# An antibody Fv against a DUF1902 protein

The starting design is an antibody Fv that lies across the β-strands of a DUF1902 domain-containing protein from a Chloroflexota bacterium.

Target sequence: MIVLRLTCSLFWVDVRLREINGRWIASADTPNGPSLGLGERAIDAITGALEPFSSIADELISSLPAWGLDQA

Starting design: VH: EVQLQQSGGELAKPGASVKMSCKSSGYIFATDFMHWAKQAAGAGLEWIGYINPELGFIAYNAAFKGKATLAADKSSSTAYMAAAALTSEDSAVYYCARESFSEGTYWGQGTTLTVSS VL: DVLMTQAPLTLPVSLGDQASISCRSSQALQTGNIRVDLEWYLQKPGQSPALLIYKASDRASGVPDRFSGSGSGTDFTLKISRVEAEDLGVYYCFQDPNGSATFGGGTKLEIK

Modelled complex:
Amino acid sequence: MIVLRLTCSLFWVDVRLREINGRWIASADTPNGPSLGLGERAIDAITGALEPFSSIADELISSLPAWGLDQA
Amino acid sequence: EVQLQQSGGELAKPGASVKMSCKSSGYIFATDFMHWAKQAAGAGLEWIGYINPELGFIAYNAAFKGKATLAADKSSSTAYMAAAALTSEDSAVYYCARESFSEGTYWGQGTTLTVSS
Amino acid sequence: DVLMTQAPLTLPVSLGDQASISCRSSQALQTGNIRVDLEWYLQKPGQSPALLIYKASDRASGVPDRFSGSGSGTDFTLKISRVEAEDLGVYYCFQDPNGSATFGGGTKLEIK
């Protein structure tokens, strides 16, 4: 399990990411508790976990290192 | 505050099976993992595996595949670890630990298993 | 599989000393905005392990600021700025890099 710090101009969020049996699970810490994402690729899980951040999720994802995308 | 209450100590004969429990206070979120670890007398901690009780994902340390079986009952907030074909090398204290991203990792008090010939 | 090697195995100290415990992993994660989820635990005599540090450097709730974690890549360090009697016990590092978790072998902090 790794922790990715995703950033934008307003704030940052930590995403926990792990792979289990060919599936990815991601969790983002939000003010209302953890948000879950699942997928066959790491980016799909991360995107799902960032759903509560809505329109700023794209800026957050753009800070993701290429390493995280290559794990998909 | 999260608390984990593990089942009482077990005394078993070689070749038997055992099932021990770990009851968690409070709700287990879909992002939470319940870990199990072994500590033989005078030894360090060995990771056995974990289970995500909500989603049913399970991972094992290769050394414990075929020895240990993890399960959970969401309605009672209880995780289980079973061990089969017991030998004296299985004698140890067994811990559960709840990994929660927002609340940290909490450990149970341990269950002592003694396998005697 | 990732191996976690701790040093020293036994660290004798006097109360008030600074202590330093190392943990080395056999595989490195990339740096940058990747924070390694390396954890440190203290197991006091007769007790269950308790979390001290997570994400390599973040103190768990209620942990005194005399405990500090640092490191990146393969090399991680736990420091205690002034050892107190309640700090005695066995320290373990822990990492789950690939969905298969691993503990270090432990470091026993004891009085000289």

All structures here are predicted, and every judgment of binding is computed from them rather than measured. Numbering is sequential along each chain. Binder residues are marked VH or VL, and unmarked residues belong to the target.

VL holds the target's N-terminal segment, with VL Asn33, VL Arg35 and VL Asp96 making backbone hydrogen bonds to Arg5, Val3 and Met1, respectively. VH Phe33 rests on Arg18, Ile20 and Ile25, while VH Glu99 forms salt bridges with Arg16 and Arg18. Each step mutates the parent sequence, meaning the best design so far, and only a predicted improvement replaces it.

## The N-terminal segment

Step 1 is VH Asn52→Gln/VL Pro97→Leu, at residues that only graze Ile25 and Met1, respectively. The predicted verdict on binding: worsened. The variant cannot be placed reliably, and such marginal contacts do not explain the loss.

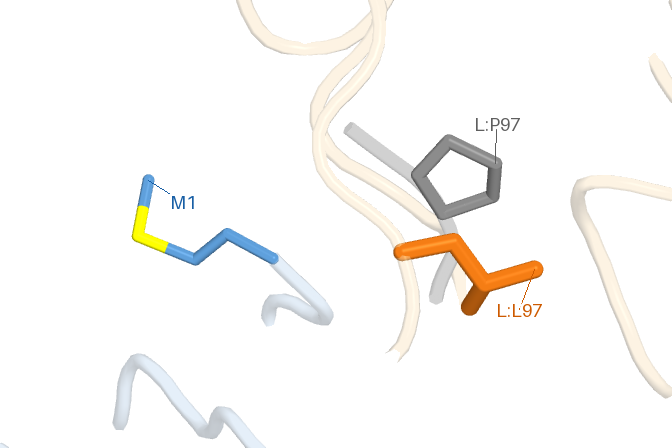
VL Pro97→Leu beside target Met1, with the old side chain gray, the new one orange and the target blue. Only one of the repeated predictions is pictured each time, with dashes for its possible hydrogen bonds; only those that persist from model to model count as bonds in the text.

Step 2 makes VL Asp37→Asn/VL Asp96→Tyr. Both aspartates touch Met1, and the first also meets Val3. The variant is predicted to be a far worse binder than the parent sequence. Its pose is uncertain, but removing acids near the positively charged amino terminus is a plausible cost.

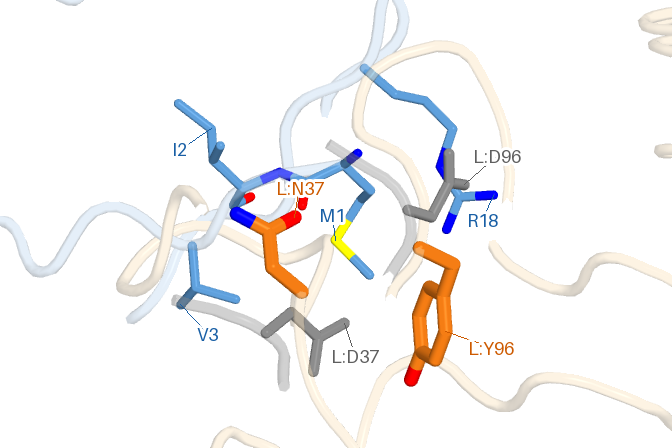
VL Asp37→Asn/VL Asp96→Tyr laid onto the parent's pose, with target Met1, Ile2, Val3 and Arg18.

Step 3 combines VH Phe57→Arg/VH Ser100→Thr/VL Ile34→Val/VL Arg35→Tyr. The phenylalanine touches Ile20, the serine has no lasting partner, the isoleucine lies against Leu4, Pro65 and Trp67, and the arginine pairs with the Val3 backbone. The computed affinity trails that of the parent sequence. No dependable pose emerges; a charge beside nonpolar Ile20 is one suspect among several.

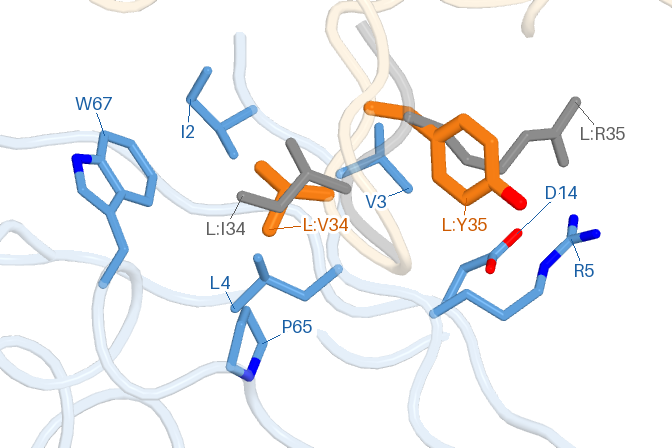
VL Ile34→Val/VL Arg35→Tyr with target Val3, Leu4, Arg5, Pro65 and Trp67.

## The sheet face and its nonpolar flanks

Step 4 is VH Ile58→Val/VH Ser100→Asp/VH Phe101→Tyr/VL Leu29→Ile. The first two positions make little or no contact, VH Phe101 covers Asp14, Arg16, Ala28 and Asp29, and VL Leu29 touches Ile2. If you make these mutations, predicted binding stays about where it was. The new tyrosine hydrogen-bonds to Asp29 and Arg16, but VH Glu99 loses its salt bridge to Arg16, so gains and losses may cancel.

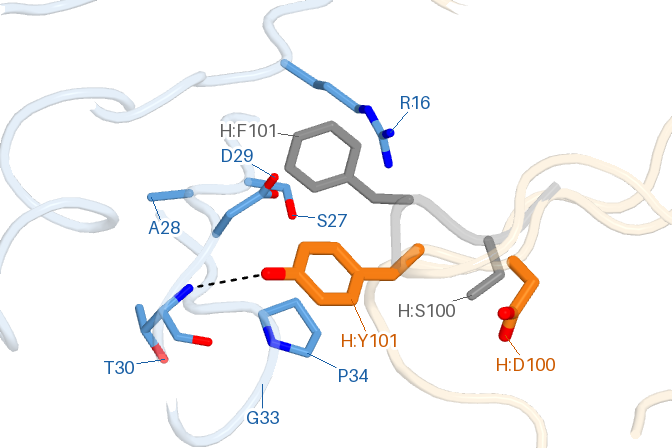
VH Ser100→Asp/VH Phe101→Tyr with target Arg16, Ala28, Asp29 and Pro34.

Step 5, VH Phe33→Asp/VH Phe57→Trp, changes two rings that both touch Ile20. The model suggests that this leaves affinity far lower. The complex is poorly defined, but an aspartate would probably cover Ile20 and Ile25 badly and pay to shed its water there.

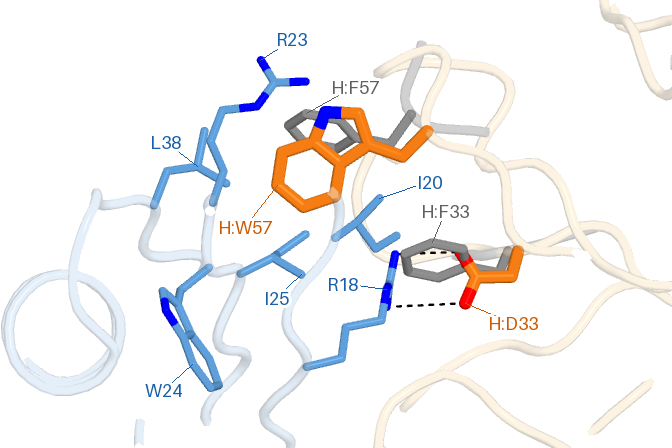
VH Phe33→Asp/VH Phe57→Trp with target Arg18, Ile20, Arg23 and Ile25.

Step 6 makes VL Ile34→Lys/VL Asn98→Ala. The isoleucine occupies the patch of Leu4, Pro65 and Trp67, while the asparagine brushes Met1. The computed verdict: binding is greatly worsened. The new contacts are unresolved, though a charge on that nonpolar patch is the likelier cause.

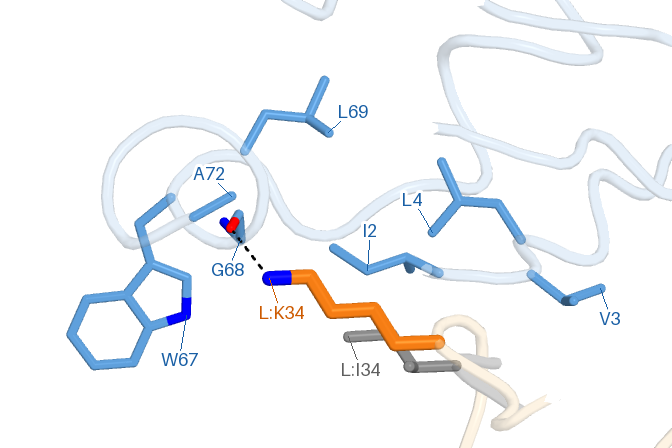
VL Ile34→Lys with target Ile2, Val3, Leu4 and Trp67.

Step 7, VH Phe33→Leu/VL Asp96→Glu, replaces the ring over Arg18, Ile20 and Ile25 and lengthens the acid at Met1. This variant is expected to bind far worse than the parent sequence. It finds no clear placement. Leucine keeps the hydrophobicity but lacks a broad, flat face, which may be what this surface needs.

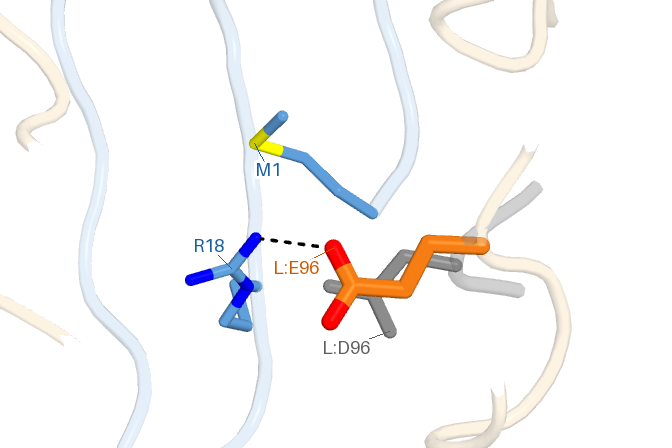
VL Asp96→Glu with target Met1 and Arg18.

Step 8 is VH Thr31→Val/VH Phe33→Trp, changing the same ring along with a threonine that touches Ser27, Pro34 and Leu36. The predicted affinity roughly equals that of the parent sequence. Both new side chains keep the old partners, and VH Tyr50 gains contact with Arg18. A larger aromatic appears to fit, but neither mutation is carried forward from this step.

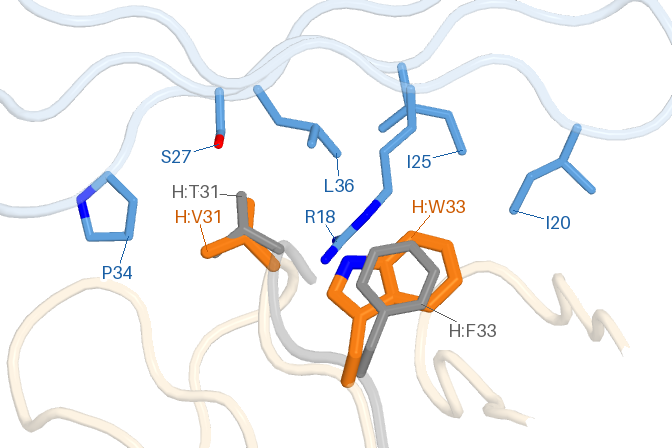
VH Thr31→Val/VH Phe33→Trp with target Arg18, Ile20, Ile25, Pro34 and Leu36.

Step 9, VH Glu99→Trp/VH Ser100→Trp, replaces the acid paired with Arg16 and Arg18 and its unengaged neighbor. If you make both mutations, modelled binding goes down sharply. No trustworthy pose results. Tryptophan cannot form the salt bridges, and adjacent bulky rings may also distort the loop.

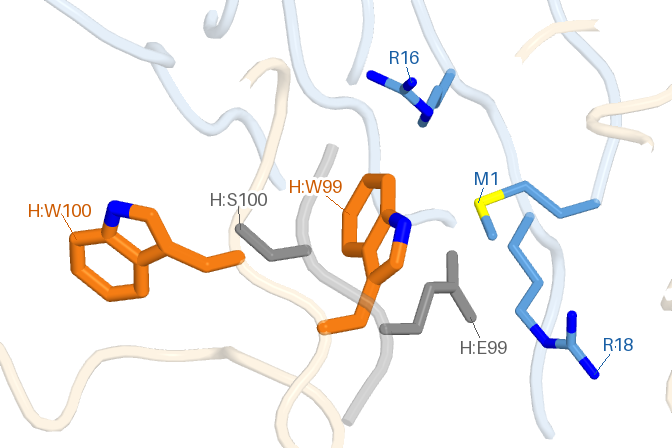
VH Glu99→Trp/VH Ser100→Trp with target Met1, Arg16 and Arg18.

Step 10 makes VL Gln30→Tyr/VL Ile34→Gln. The original glutamine skims Trp67, at the patch the isoleucine covers. It would seem from the prediction that affinity ends up lower. The geometry is uncertain, but as in step 6, a polar side chain at VL 34 probably suits this patch poorly.

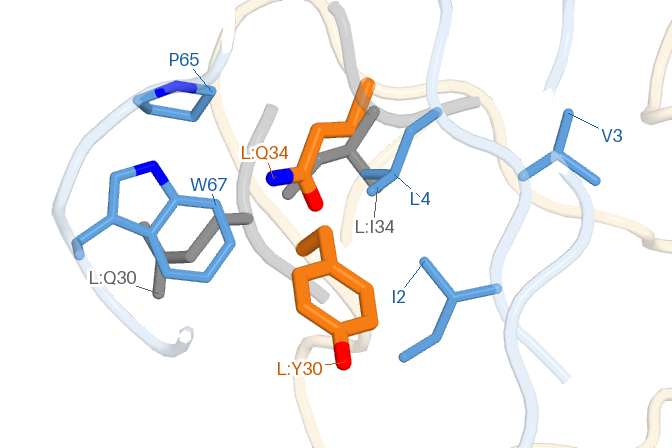
VL Gln30→Tyr/VL Ile34→Gln with target Leu4, Pro65 and Trp67.

Step 11, VH Phe101→Tyr/VL Ile34→Val, revisits the ring near Arg16 and Asp29 and the side chain on the Leu4 patch. The predicted verdict on binding: improved, so both mutations enter the parent sequence. The tyrosine hydrogen-bonds to Asp29, and the valine meets Ile2, Leu4 and Pro65. Elsewhere, VL Lys55 gains a salt bridge to Asp29, and backbone hydrogen bonds link VH Ile58 to Asn21 and VL Asp37 to Met1. These may outweigh the losses, which include the bridge from VH Glu99 to Arg16. Each mutation has appeared before without a net gain, so context seems to matter.

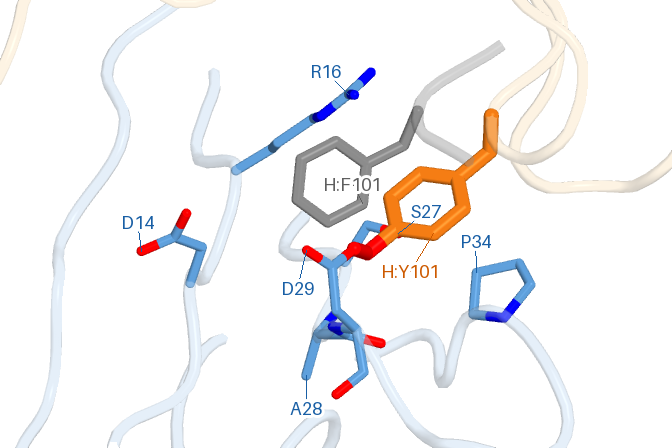
VH Phe101→Tyr with target Asp14, Arg16, Ser27, Asp29 and Pro34.

## Around target Arg18 and Ile20

Step 12 is VH Tyr50→Arg/VH Phe57→Leu/VL Val36→Leu/VL Gly99→Phe. Both VH rings touch Ile20, and VH Phe57 now also reaches Arg23, Ile25 and Leu38; the VL residues only graze Met1 and Glu19. The variant is modelled as a far worse binder than the parent sequence. Its placement is unreliable, but stripping rings from Ile20 and adding positive charge near Arg18 could both hurt.

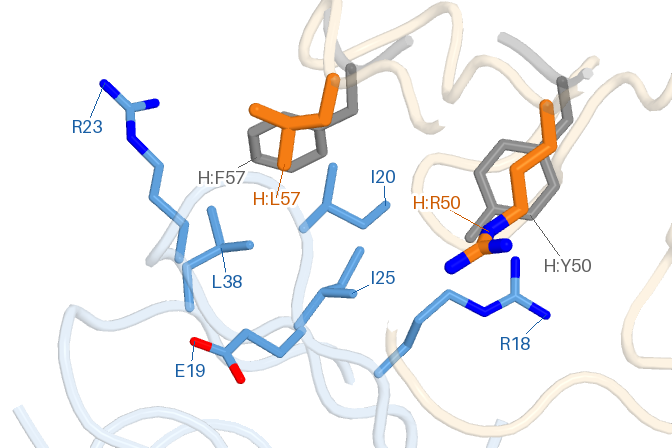
VH Tyr50→Arg/VH Phe57→Leu with target Arg18, Ile20, Arg23, Ile25 and Leu38.

Step 13 combines VH Phe33→Gln/VH Ile58→Met/VL Thr31→Ala/VL Gly99→Ser. In order, the old residues cover the Ile20 patch, hydrogen-bond to Asn21, touch Pro65 and brush Glu19. The expected affinity falls far short of the parent's. No firm contacts can be read, though the loss fits a need for an aromatic at VH 33.

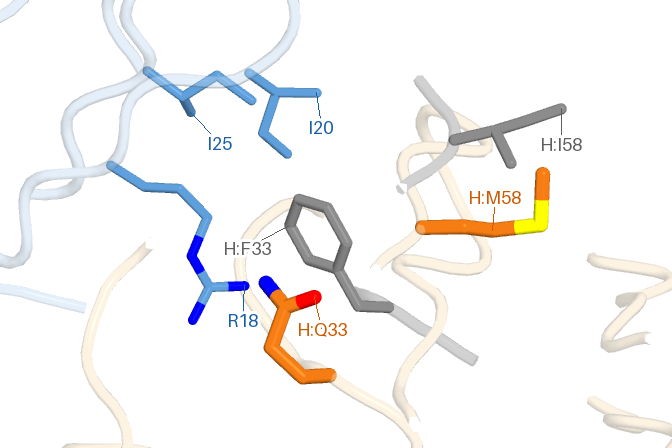
VH Phe33→Gln/VH Ile58→Met with target Arg18, Ile20 and Ile25.

Step 14, VH Phe33→Trp/VL Asp96→Glu, again alters the ring over Arg18, Ile20 and Ile25 and the acid at Met1. If you make this pair, predicted binding goes up, and both join the parent sequence. Each keeps its old partners, while the longer acid reaches Arg18 in a salt bridge. VH Tyr50 also hydrogen-bonds to Arg18, although bonds to Asn21 and Ser63 disappear. Better enclosure of Arg18 is the likely reason. Given steps 7 and 8, the credit belongs to the pair.

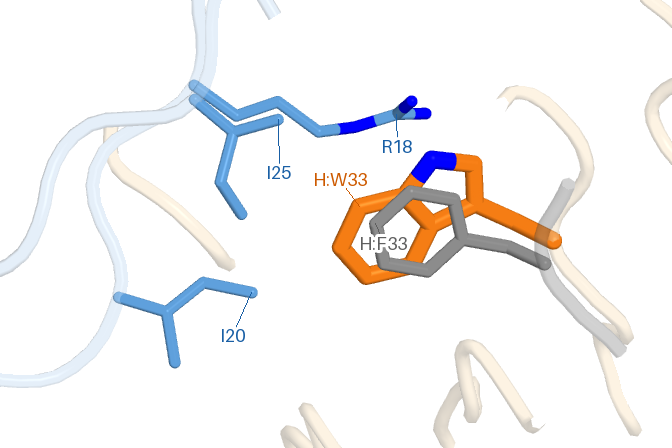
VH Phe33→Trp with target Arg18, Ile20 and Ile25.

## The target's Pro34 loop and first strand

Step 15 makes VH Tyr101→Asn/VL Glu96→Phe. The tyrosine spans Arg16, Asp29 and Pro34, and the glutamate links Met1 and Arg18. The calculation suggests that this leaves affinity far lower. The pose is in doubt, but asparagine offers less packing surface and phenylalanine cannot form a salt bridge.

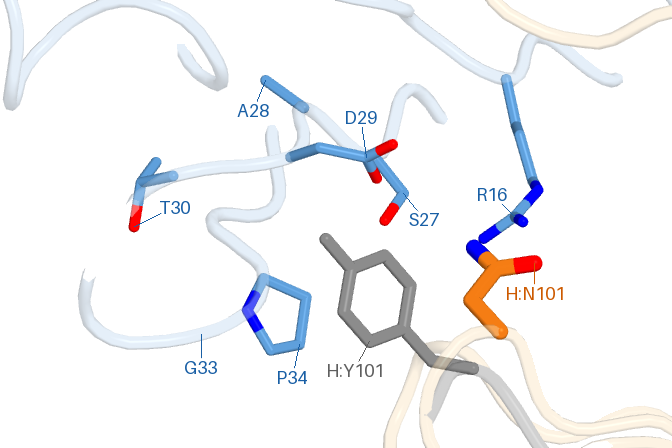
VH Tyr101→Asn laid onto the parent's pose, with target Arg16, Asp29 and Pro34.

Step 16 is VH Ala30→Ile/VH Thr31→Ser/VH Leu55→Ala/VL Glu96→Arg. The VH residues lie along Pro34, Leu36 and Leu38, while the glutamate pairs with Arg18. The modelled verdict: binding is much worsened. With no settled structure to inspect, repulsion from Arg18 is a reasonable guess, perhaps compounded by lost packing at Leu38.

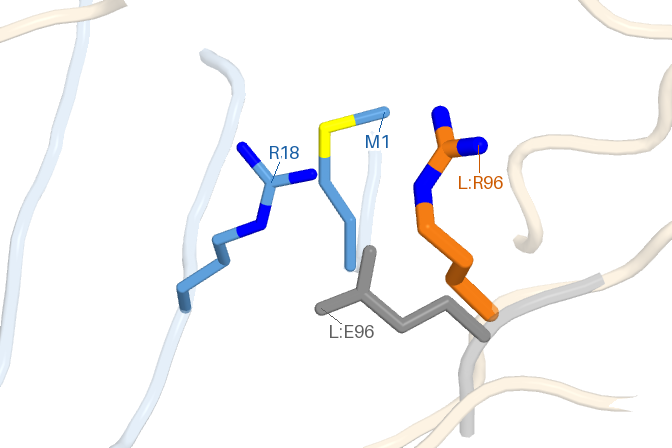
VL Glu96→Arg laid onto the parent's pose, with target Met1 and Arg18.

Step 17 combines VH Ile28→Phe/VH Thr31→Val/VH Glu103→Asp/VL Arg35→Phe. The threonine touches Pro34 and Leu36, the arginine pairs with the Val3 backbone, and the others have no persistent contact. The variant is predicted to be a better binder than the parent sequence, and all four mutations are kept. VL Phe35 preserves the backbone bond and lies against Val3 and Arg5, VH Val31 retains the threonine's partners, and the other two stay unengaged. The added packing may explain the gain, but it is not isolated, and tyrosine at VL 35 accompanies a loss in step 3.

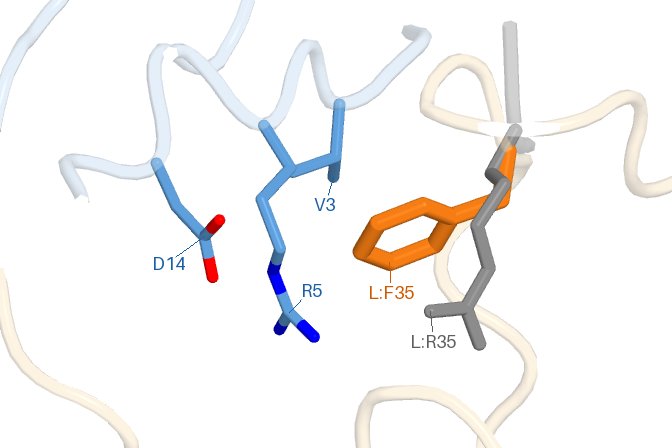
VL Arg35→Phe with target Val3, Arg5 and Asp14.

## The whole interface

The best design carries the mutations of steps 11, 14 and 17. It is predicted to bind far better than the start, with moderate confidence in the modelled interface.

Final design: VH: EVQLQQSGGELAKPGASVKMSCKSSGYFFAVDWMHWAKQAAGAGLEWIGYINPELGFIAYNAAFKGKATLAADKSSSTAYMAAAALTSEDSAVYYCARESYSDGTYWGQGTTLTVSS VL: DVLMTQAPLTLPVSLGDQASISCRSSQALQTGNVFVDLEWYLQKPGQSPALLIYKASDRASGVPDRFSGSGSGTDFTLKISRVEAEDLGVYYCFQEPNGSATFGGGTKLEIK

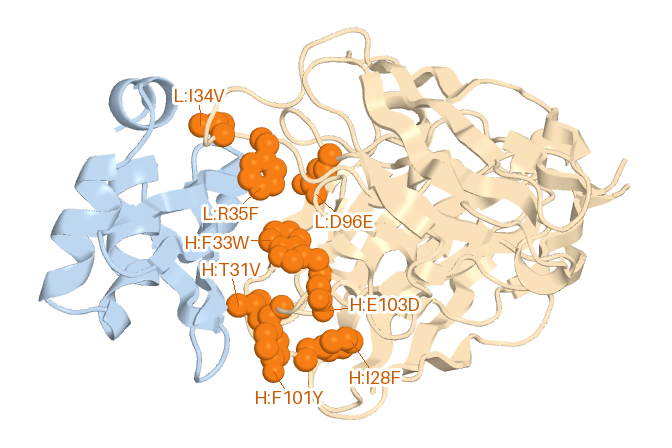
The final complex, with the target pale blue, the binder pale orange and side chains that differ from the start as orange spheres.

Because every step changes several residues, preferences at single positions remain inferences. On the sheet face, the predictions favor aromatics over Arg18, Ile20 and Ile25: tryptophan or phenylalanine at VH 33, supported by VH Tyr50 and VH Phe57. They favor acids at VH 99 and VL 96 to pair with Arg18, with VL Glu96 doing best alongside VH Trp33. A ring also suits VH 101, although in the final model that tyrosine retains only its contact with Pro34.

Along the N-terminal segment, the predictions favor backbone pairing through VL 33, VL 35 and VL 96, a branched nonpolar residue at VL 34 and, more tentatively, phenylalanine at VL 35. They argue against nonaromatic residues at VH 33, polar or charged residues at VL 34, and replacing the acids near Met1 and Arg18 with bulky neutral or positive side chains.